# An antibody Fv against a Lichenicola pilus assembly protein

Target, a pilus assembly protein from Lichenicola (possibly a single domain of it): MALLSPALVMLFLGTFEITQLIRVKTKMALAAQVIQDMVASQNSATASTLKIAYSGGQLVMAPFTGAGLTAAIASVTFNSSGAANTVAWQMLEGNATGMTKSAACTLAARMSLGSDSVIVVTTTYAYTPVLSYMLGKNYLLTQVTFGRPRNTGSISGPNTSPAGLTGNC

Starting antibody Fv: VH: EVQLVESGGGLIQPGGSLRLSCAASGFTFSSYNMSWVRQAPGKGLEWVSVIYTEGFTFYADSVKGRFTISRDNSKNTLYLQMSSLRAEDTAVYYCARVDYGYFDYWGQGTMVTVSS VL: DIQMTQSPFTLSASVGDRVTITCRASQSILYPVNWYQQKPGKAPKLLIYANGALASGVPSRFSGSESGTDFTLTISSLQPEDFATYYCQQNNLSSYTFGQGTKVEIK

Predicted starting complex, target first:
Amino acid sequence: MALLSPALVMLFLGTFEITQLIRVKTKMALAAQVIQDMVASQNSATASTLKIAYSGGQLVMAPFTGAGLTAAIASVTFNSSGAANTVAWQMLEGNATGMTKSAACTLAARMSLGSDSVIVVTTTYAYTPVLSYMLGKNYLLTQVTFGRPRNTGSISGPNTSPAGLTGNC
Amino acid sequence: EVQLVESGGGLIQPGGSLRLSCAASGFTFSSYNMSWVRQAPGKGLEWVSVIYTEGFTFYADSVKGRFTISRDNSKNTLYLQMSSLRAEDTAVYYCARVDYGYFDYWGQGTMVTVSS
Amino acid sequence: DIQMTQSPFTLSASVGDRVTITCRASQSILYPVNWYQQKPGKAPKLLIYANGALASGVPSRFSGSESGTDFTLTISSLQPEDFATYYCQQNNLSSYTFGQGTKVEIK
């Protein structure tokens, strides 16, 4: 019969929580990439096809719950001089708060070379460690992914974007 | 109809403790994040704390370590446990429902006065 | 630490005037700004969310917009019921910040 000290138990629990945090971050990065890839492969996006892309990201989160995942998905168009010009549409999934126009345009500009438009996806994930009340920490993880449309210069989107989140940069 | 009713305010001496309650009705309480926002007499709004459905809690720096937000989904009730109260904590305390990062419904507020 | 600086603090206007209230963020912000109306002795009421989406029951004379770090609430034609204090609000999901408020008064 082995007797473990309280300090060794806490060290094991701490190592386990750090490992789970790394796993959550890895899964979240993969989920964001899946959402971005699914959107970038479309010629036109509707509310339903964007919901499907978001649902794909939620499934990737397994074994962590997909319920904690949010996604803001935007298309930013560029003018003839190559500068980010307009947020053409933005769709919010999973109770996402969205992106300001200036943030969406700034993020898209990091990807501007040779594109008429860029798809920007910002995801968040709310993660509570098993010992969260004992450690007092909550983790709100954020991932930004972006990419060029694969089959067209820009992907048309739903006309149900939230007012104030679209228009000139 | 969404309703939020705060209670538990009153007069307390500095260093004292007080627990505020917010009874919620007219919506699925367990599905919404909840927040406390306060307003000192004649002053602007100041966010106090939020509790997420996932169990996350966050606090304004001015109350961190002294206030604890909690909820009981079986009773549809939000709580704010306040301790080490100071005169600057004197305010009307509002219970608010959070949706998409904004406060869409507010209670009537309960007054907390911290005075010798 | 994002600060929201609201201007003007007080605004005198007549019924029918176009009123503009500005909230300036201390730096670029990722998440949109929301606006609240508060009448004396009453709880605040959500007016605008996501920079410019009208809350339920809010008249179309209210609008919101974003330019850089400036977020603007506009009342196109002020009505008697619009005399109130207006607050902007920002969050980064773990912290919520209100502007100082703008009191709109009858001239």
């Amino acid at each position: 019969m082995a007797l473990l000290s309280p300090a060794l138990v806490m060290l094991f629990l701490g190592t386990f929580e750090i490992t789970q945090l790394i796993r959550v971050k890895t899964k979240m990065a993969l989920a964001a990439q899946v959402i971005q890839d699914m959107v970038a492969s479309q010629n036109s996006a509707t509310a339903s096809t964007l919901k499907i892309a978001y649902s794909g990201g939620q499934l990737v989160m397994a074994p962590f719950t997909g319920a904690g995942l949010t996604a803001a998905i935007a298309s930013v168009t560029f003018n003839s001089s190559g500068a980010a010009n307009t947020v053409a549409w933005q769709m919010l999934e999973g109770n996402a708060t969205g992106m300001t126009k200036s943030a969406a345009c700034t993020l898209a500009a990091r990807m501007s070379l040779g594109s008429d438009s860029v798809i920007v996806v910002t995801t968040t994930y709310a993660y509570t460690p098993v010992l969260s009340y004992m450690l007092g920490k909550n983790y709100l993880l954020t991932q930004v992914t972006f990419g060029r449309p694969r089959n067209t210069g820009s992907i048309s989107g739903p006309n149900t974007s939230p007012a104030g989140l679209t228009g000139n940069c | 109809e969404v309703q939020l009713v705060e209670s538990g305010g009153g007069l307390i001496q500095p260093g004292g403790s007080l627990r505020l309650s917010c009874a919620a009705s007219g919506f699925t309480f367990s599905s919404y994040n909840m927040s406390w926002v306060r307003q000192a007499p004649g002053k602007g709004l100041e966010w106090v704390s939020v509790i997420y459905t996932e169990g996350f809690t966050f606090y304004a720096d001015s109350v961190k370590g002294r206030f604890t937000i909690s909820r009981d989904n079986s009773k549809n009730t939000l709580y704010l446990q306040m301790s080490s109260l100071r005169a600057e904590d004197t305010a009307v305390y509002y219970c608010a429902r959070v949706d998409y990062g904004y406060f869409d419904y507010w209670g009537q507020g309960t007054m907390v006065t911290v005075s010798s | 630490d994002i600060q929201m600086t609201q201007s003007p603090f007080t605004l005198s206007a007549s019924v029918g005037d176009r009123v503009t209230i500005t909230c300036r963020a201390s730096q670029s912000i990722l998440y949109p700004v929301n606006w609240y109306q508060q009448k004396p002795g009453k709880a605040p009421k959500l007016l605008i969310y996501a920079n410019g989406a009208l809350a339920s029951g809010v008249p179309s004379r209210f609008s919101g917009s974003e330019s850089g770090t400036d977020f603007t609430l506009t009342i196109s034609s002020l009505q008697p019921e619009d005399f109130a204090t207006y607050y902007c609000q920002q969050n980064n999901l773990s912290s919520y910040t209100f502007g100082q408020g703008t009191k709109v008064e009858i001239k």

All structures and binding effects described here are computed, and none has been measured. Antibody residues carry H: for the heavy chain or L: for the light chain, and residues without a prefix belong to the target. Numbering is sequential along each chain and follows no antibody scheme.

## The site

In the starting model, CDR-H2 lies across the target's strand residues A126, Y127, Y139 and L140 and the neighbouring T128 and N138. CDR-H3 meets N95, at the start of a loop that runs to T100. CDR-L1 follows this loop, and the framework residue L:E66 hydrogen-bonds to K101 and S102 just beyond it. CDR-L2 rests on the helical stretch from A163 to L165, while CDR-L3 touches T124.

## The light chain at the T100 loop

Round 1 makes the substitution L:L30K, and predicted affinity rises. The leucine packs on M99 and shares a backbone-to-backbone hydrogen bond with T100. Lysine keeps the bond and gives up the packing, so the M99 contact appears dispensable. A charged side chain may suit a position near solvent better than a hydrophobic one, though no new contact accounts for the gain. L:K30 is carried forward.

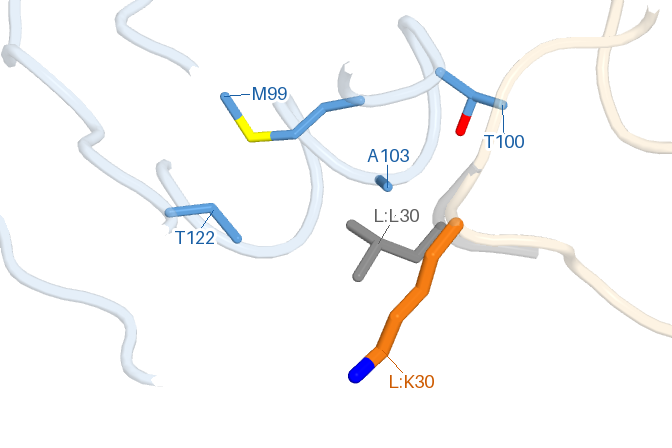
L:L30K near M99 and T100, with the old side chain in gray, the new one in orange and the target's residues in blue. The close-ups each come from a single predicted structure, whose polar contacts are dashed; only those that persist from model to model count as bonds in the text.

Round 2 tries L:P32L+L:A53Q, and the pair underperforms heavily in silico. Beforehand, L:P32 sits against T97, G98, M99 and L165, and the backbone of L:A53 bonds to that of A163. Afterwards the model cannot place the complex reliably, so there are no new contacts to interpret. Leucine may be too bulky for the proline's place between two target segments, or may loosen CDR-L1, but the glutamine could also be responsible. Both are dropped.

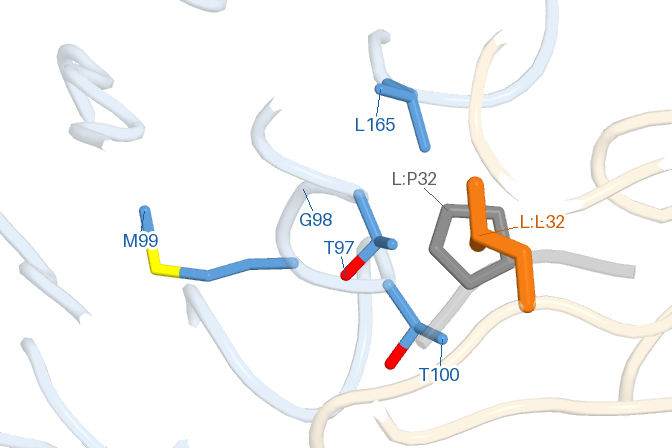
L:P32L with T97, G98, M99, T100 and L165.

## CDR-H2 at the strands, and the light-chain loops

With H:E54T+H:F56P in round 3, computed binding goes up. Position H:54 moves its packing from A126 to A67. The proline keeps the phenylalanine's contacts with A126, Y127 and N138 but lets go of T128, Y139 and L140. Next door, H:T57 gains a hydrogen bond to N138, while H:Y100 loses a backbone bond to N95 and L:N51 leaves L165.

Proline restricts the backbone and may hold CDR-H2 in a shape that presents H:T57 to the target. Removing the glutamate's charge from beside a nonpolar patch could help too, and this round cannot separate the two effects. Both substitutions join the best design so far.

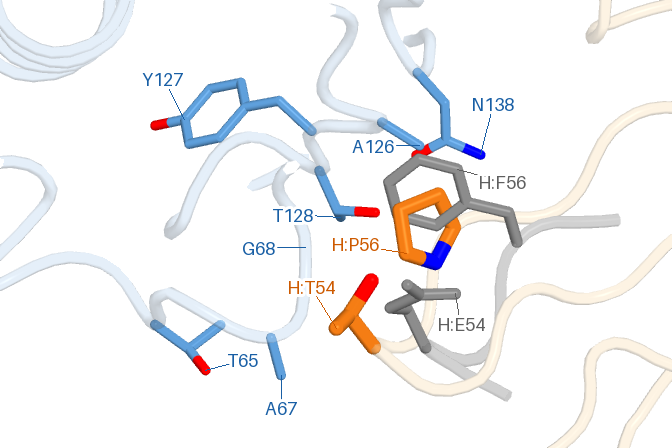
H:E54T+H:F56P with A67, A126, Y127, T128 and N138.

L:A50T, in round 4, leaves predicted affinity about where it was. Threonine packs on L165 just as alanine does, and elsewhere H:F58 picks up A126. There seems to be room for a small branched side chain, but its hydroxyl finds no partner on the target. Alanine stays.

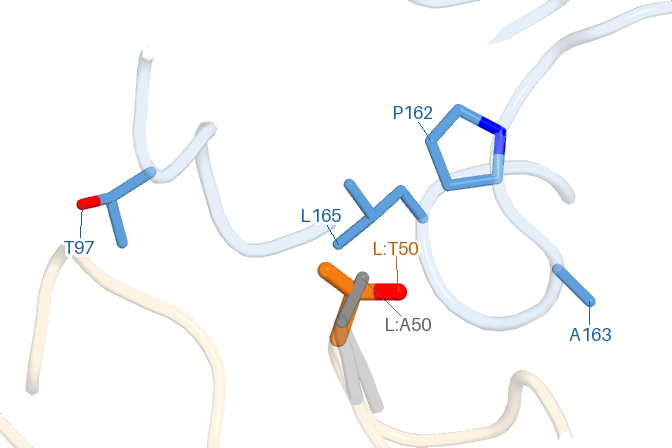
L:A50T beside P162, A163 and L165.

Round 5 restores two starting residues through H:P56F+L:K30L, and the modelled interface deteriorates sharply. Phenylalanine again reaches T128, Y139 and L140, and leucine again packs on M99, while H:Y52 loses A126. The recovered hydrophobic contacts evidently do not make up for what is given away. This design differs from the start only by H:E54T, which suggests that the threonine does not carry the earlier gains by itself. H:P56 and L:K30 are retained.

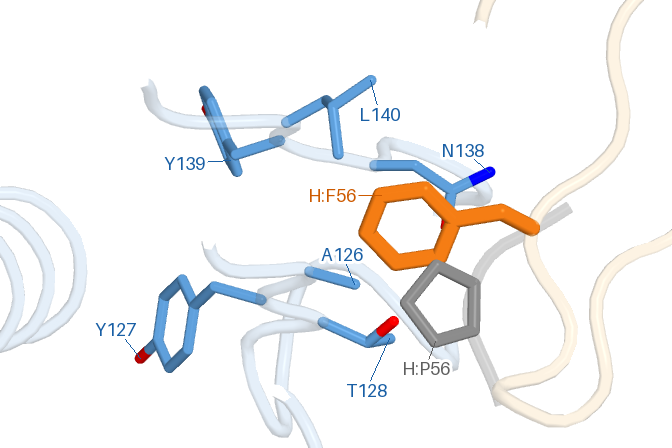
H:P56F with A126, Y127, T128, N138, Y139 and L140.

In round 6, H:F58L+L:K30L yields what is expected to be a weaker binder than the best design so far. The ring of H:F58 lies on N138 and Y139, whereas leucine there touches only L140. L:L30 recovers M99, H:Y100 regains its backbone bond to N95, and L:L93 loses T97. A flat ring may cover the strand better than leucine can. However, this round also undoes the substitution favored in round 1, which could explain the decline without any effect at H:58. Neither change is kept.

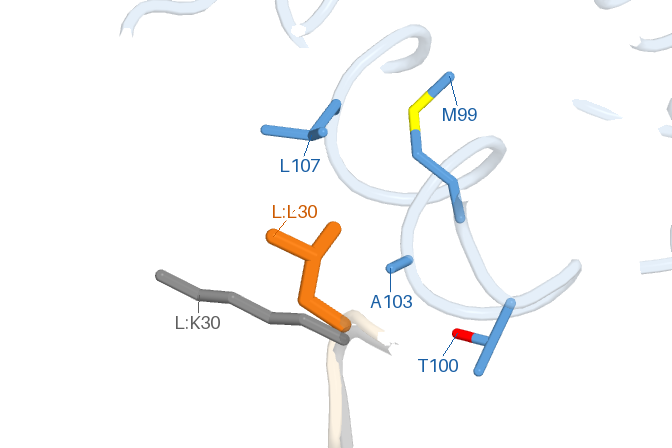
L:K30L with M99, T100, A103 and L107.

Computed binding holds steady under H:T53D in round 7. Neither threonine nor aspartate makes a lasting contact with the target, which probably explains why the added charge matters so little. H:T53 remains.

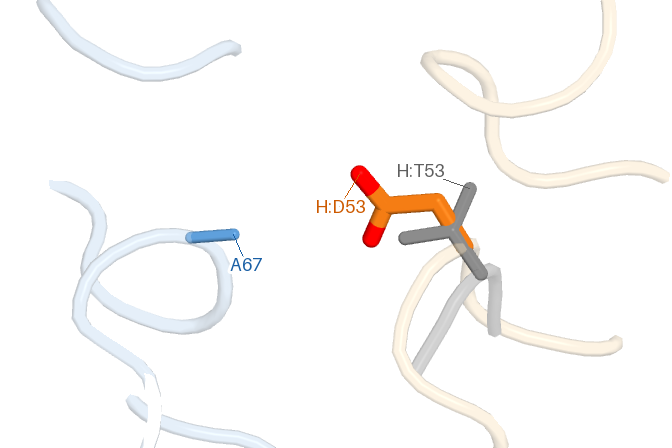
H:T53D, with A67 of the target.

Round 8 combines H:P56Y+L:A50F, and predicted affinity falls steeply. Tyrosine packs on A126 and N138 but loses Y127, and the bond from H:T57 to N138 disappears. L:F50 extends beyond L165 to L92 and P162, a plausible hydrophobic patch for a ring. H:Y100 regains its backbone bond to N95, and L:P32 leaves M99. The lost H:T57 bond fits the idea that proline shapes CDR-H2, although the phenylalanine may share the blame. The pair is discarded.

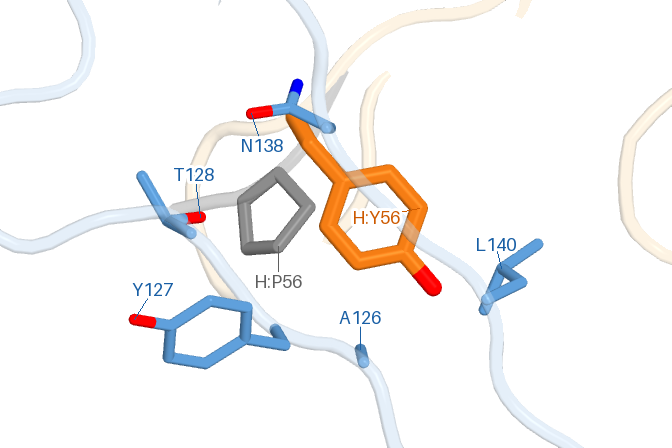
H:P56Y with A126, Y127, T128, N138 and L140.

H:P56Y+L:I29V follows in round 9, and computed binding goes down by a wide margin. Here the tyrosine hydrogen-bonds to the backbone of A126 and T128 and packs on both, as well as on Y127 and N138. Valine preserves the backbone bond from L:29 to T100. H:Y100 again bonds to N95, and H:Y52 loses A126, as it does in round 5. Since little changes at L:29, the tyrosine is the likelier cause, perhaps because its bulk shifts its neighbours. The best design so far is unchanged.

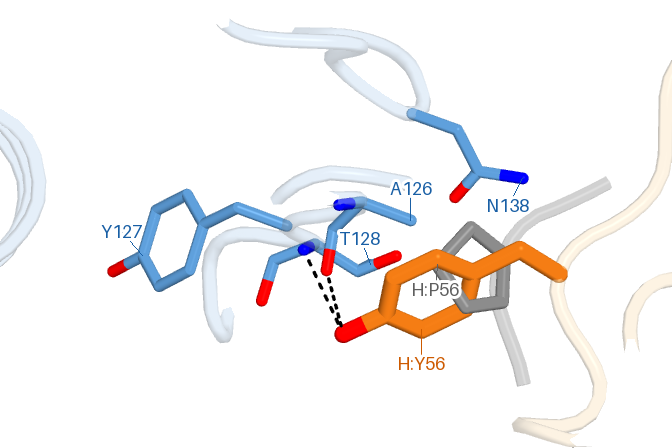
H:P56Y against A126, Y127, T128 and N138.

## CDR-H3 at L92 and N95

The round 10 variant, H:D99Y+H:Y100R, outperforms the best design so far in silico. Aspartate only grazes N95, whereas tyrosine packs against it. Arginine maintains the old tyrosine's packing on L92, N95 and A96 and adds a hydrogen bond to the backbone of L92. Elsewhere, H:Y52 gains L140 and L:P32 loses M99.

Arginine plausibly suits this spot because its long aliphatic stem can lie on the target while its tip donates a bond to a backbone carbonyl. The ring at H:99 offers a broader surface than aspartate. Their separate contributions are unknown, and both are carried forward.

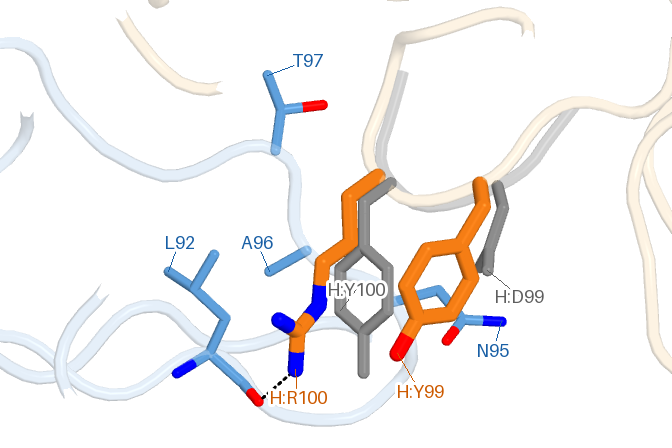
H:D99Y+H:Y100R with L92, N95, A96 and T97.

Round 11 introduces H:P56D+H:G101A, and the modelled interface deteriorates. Aspartate hydrogen-bonds to T128 and still touches N138, but gives up A126 and Y127. H:T54 also loses A67, and H:F58 loses Y139. Alanine packs on T97, which glycine hardly reaches, while L:Y31 comes off that residue. L:P32 regains M99, and L:G52 and L:A53 form backbone bonds with A163. These gains apparently fail to offset the looser CDR-H2 packing, though the added methyl group in CDR-H3 may carry its own cost. Both are left behind.

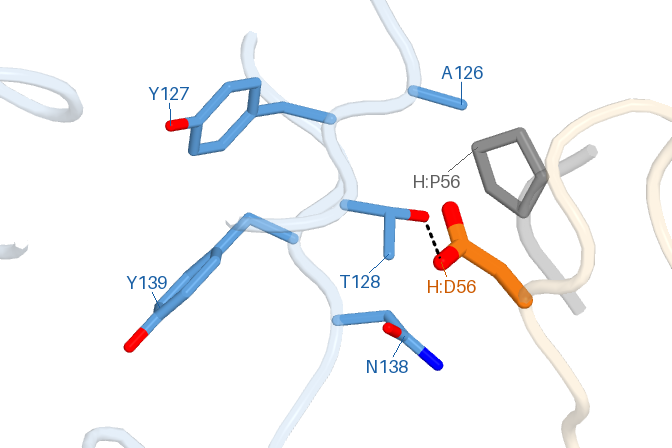
H:P56D with A126, Y127, T128, N138 and Y139.

## CDR-L2 and CDR-L1 at L165 and T100

L:A50W+L:G52Q in round 12 makes no clear difference to predicted affinity. Tryptophan reaches L92 and P162 as well as L165, and glutamine packs on A163 and G164, which glycine scarcely meets. H:S31 gains a backbone bond to N95. At the same time, L:P32 trades T97 for T100, L:I29 loses its bond to T100, and H:P56 leaves N138. The gains and losses may cancel. Tolerance of so large a ring also suggests that bulk at L:50 is not the main problem in round 8. The smaller residues stay.

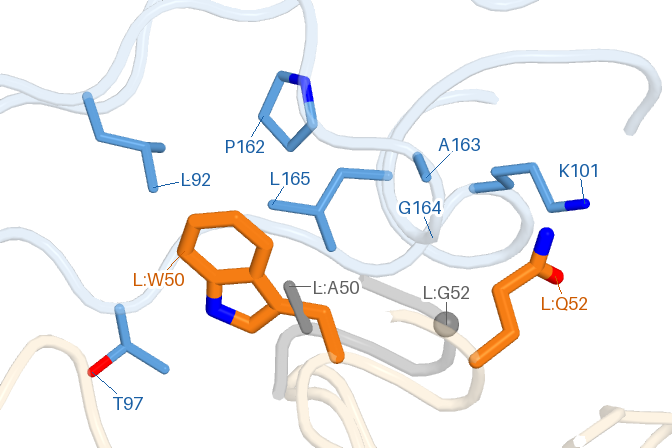
L:A50W+L:G52Q with L92, P162, A163, G164 and L165.

Round 13 tests L:I29T, which performs on a par with the best design so far in silico. Isoleucine's backbone bond to T100 gives way to a faint touch, and L:E66 loses its bond to the S102 backbone. Neither bond seems essential in this setting. The threonine is not adopted.

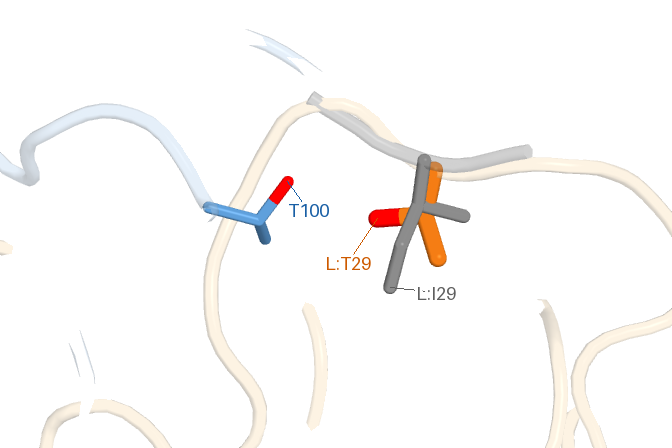
L:I29T next to T100.

L:I29V, made alone in round 14, is expected to bind about as well as the best design so far. Valine also loses the T100 bond and only brushes T100 and A103. Its neutrality here points further toward H:P56Y as the cause of the drop in round 9, although CDR-H3 differs between the two backgrounds. Isoleucine is kept.

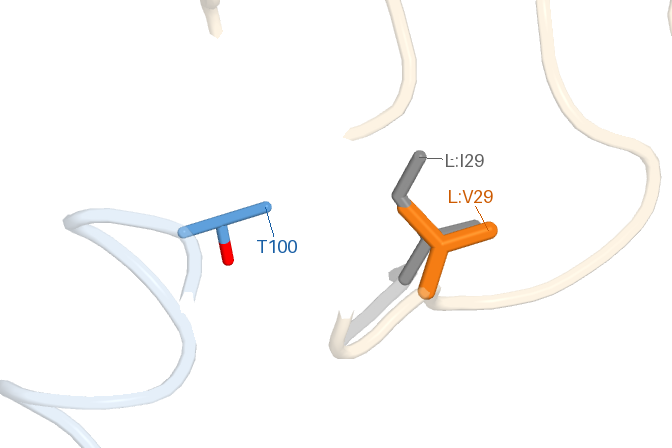
L:I29V next to T100.

## CDR-H2 at A126 and L140

Round 15 makes H:Y52M+H:P56Y, and the result is expected to be a much weaker binder. Methionine keeps A126 but loses the contact that H:Y52 has with L140. H:Y56 bonds to the A126 backbone and adds T128 to the proline's packing partners. Around it, H:T54 loses A67, H:T57 loses its bond to N138, and H:F58 loses Y139. The methionine's share is unresolved, but a ring at H:56 again seems to gain contacts at the expense of the surrounding loop. Neither substitution is taken up.

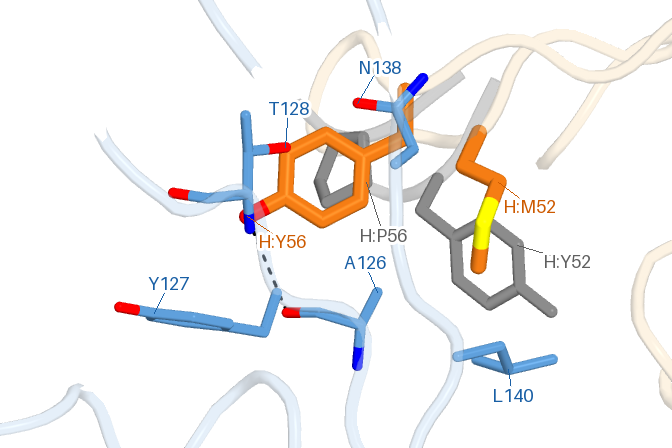
H:Y52M+H:P56Y with A126, Y127, T128, N138 and L140.

## The resulting design

The best design overall comes from round 10 and carries H:E54T+H:F56P+H:D99Y+H:Y100R+L:L30K. Its predicted affinity is far above that of the start, and its interface is modelled with confidence.

Final sequence: VH: EVQLVESGGGLIQPGGSLRLSCAASGFTFSSYNMSWVRQAPGKGLEWVSVIYTTGPTFYADSVKGRFTISRDNSKNTLYLQMSSLRAEDTAVYYCARVYRGYFDYWGQGTMVTVSS VL: DIQMTQSPFTLSASVGDRVTITCRASQSIKYPVNWYQQKPGKAPKLLIYANGALASGVPSRFSGSESGTDFTLTISSLQPEDFATYYCQQNNLSSYTFGQGTKVEIK

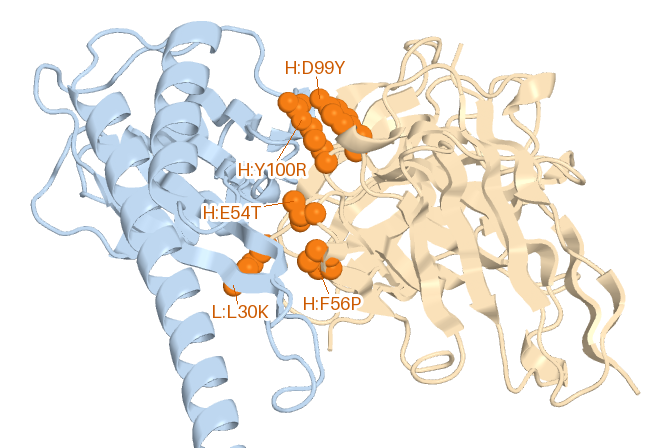
The whole final complex, with the target in pale blue, the binder in pale orange and the side chains that differ from the start as orange spheres.

## What this target wants from a binder

On the strands, the predictions favor a compact, rigid proline at H:56, against A126, Y127 and N138. Around it, H:T54 meets A67, H:T57 hydrogen-bonds to N138, and the rings of H:Y52 and H:F58 cover A126, Y139 and L140. Every variant that replaces the proline with phenylalanine, tyrosine or aspartate has lower computed binding, although each includes a second substitution.

At L92, N95 and A96, the models favor the pairing of an aromatic ring at H:99 with arginine at H:100, which both packs and bonds to the target's backbone. Along the T100 loop they prefer lysine to leucine at L:30, with the backbone bond intact. L:P32 lies between this loop and L165, and L:E66, which is never varied, bonds to K101 and S102. The combination L:P32L+L:A53Q is one to avoid.

The substitutions at H:53 and L:29, threonine at L:50 and the pair L:A50W+L:G52Q can be tolerated with no predicted benefit. Across the site, the predictions favor side chains that preserve their neighbours' fit over larger ones that only add contacts of their own.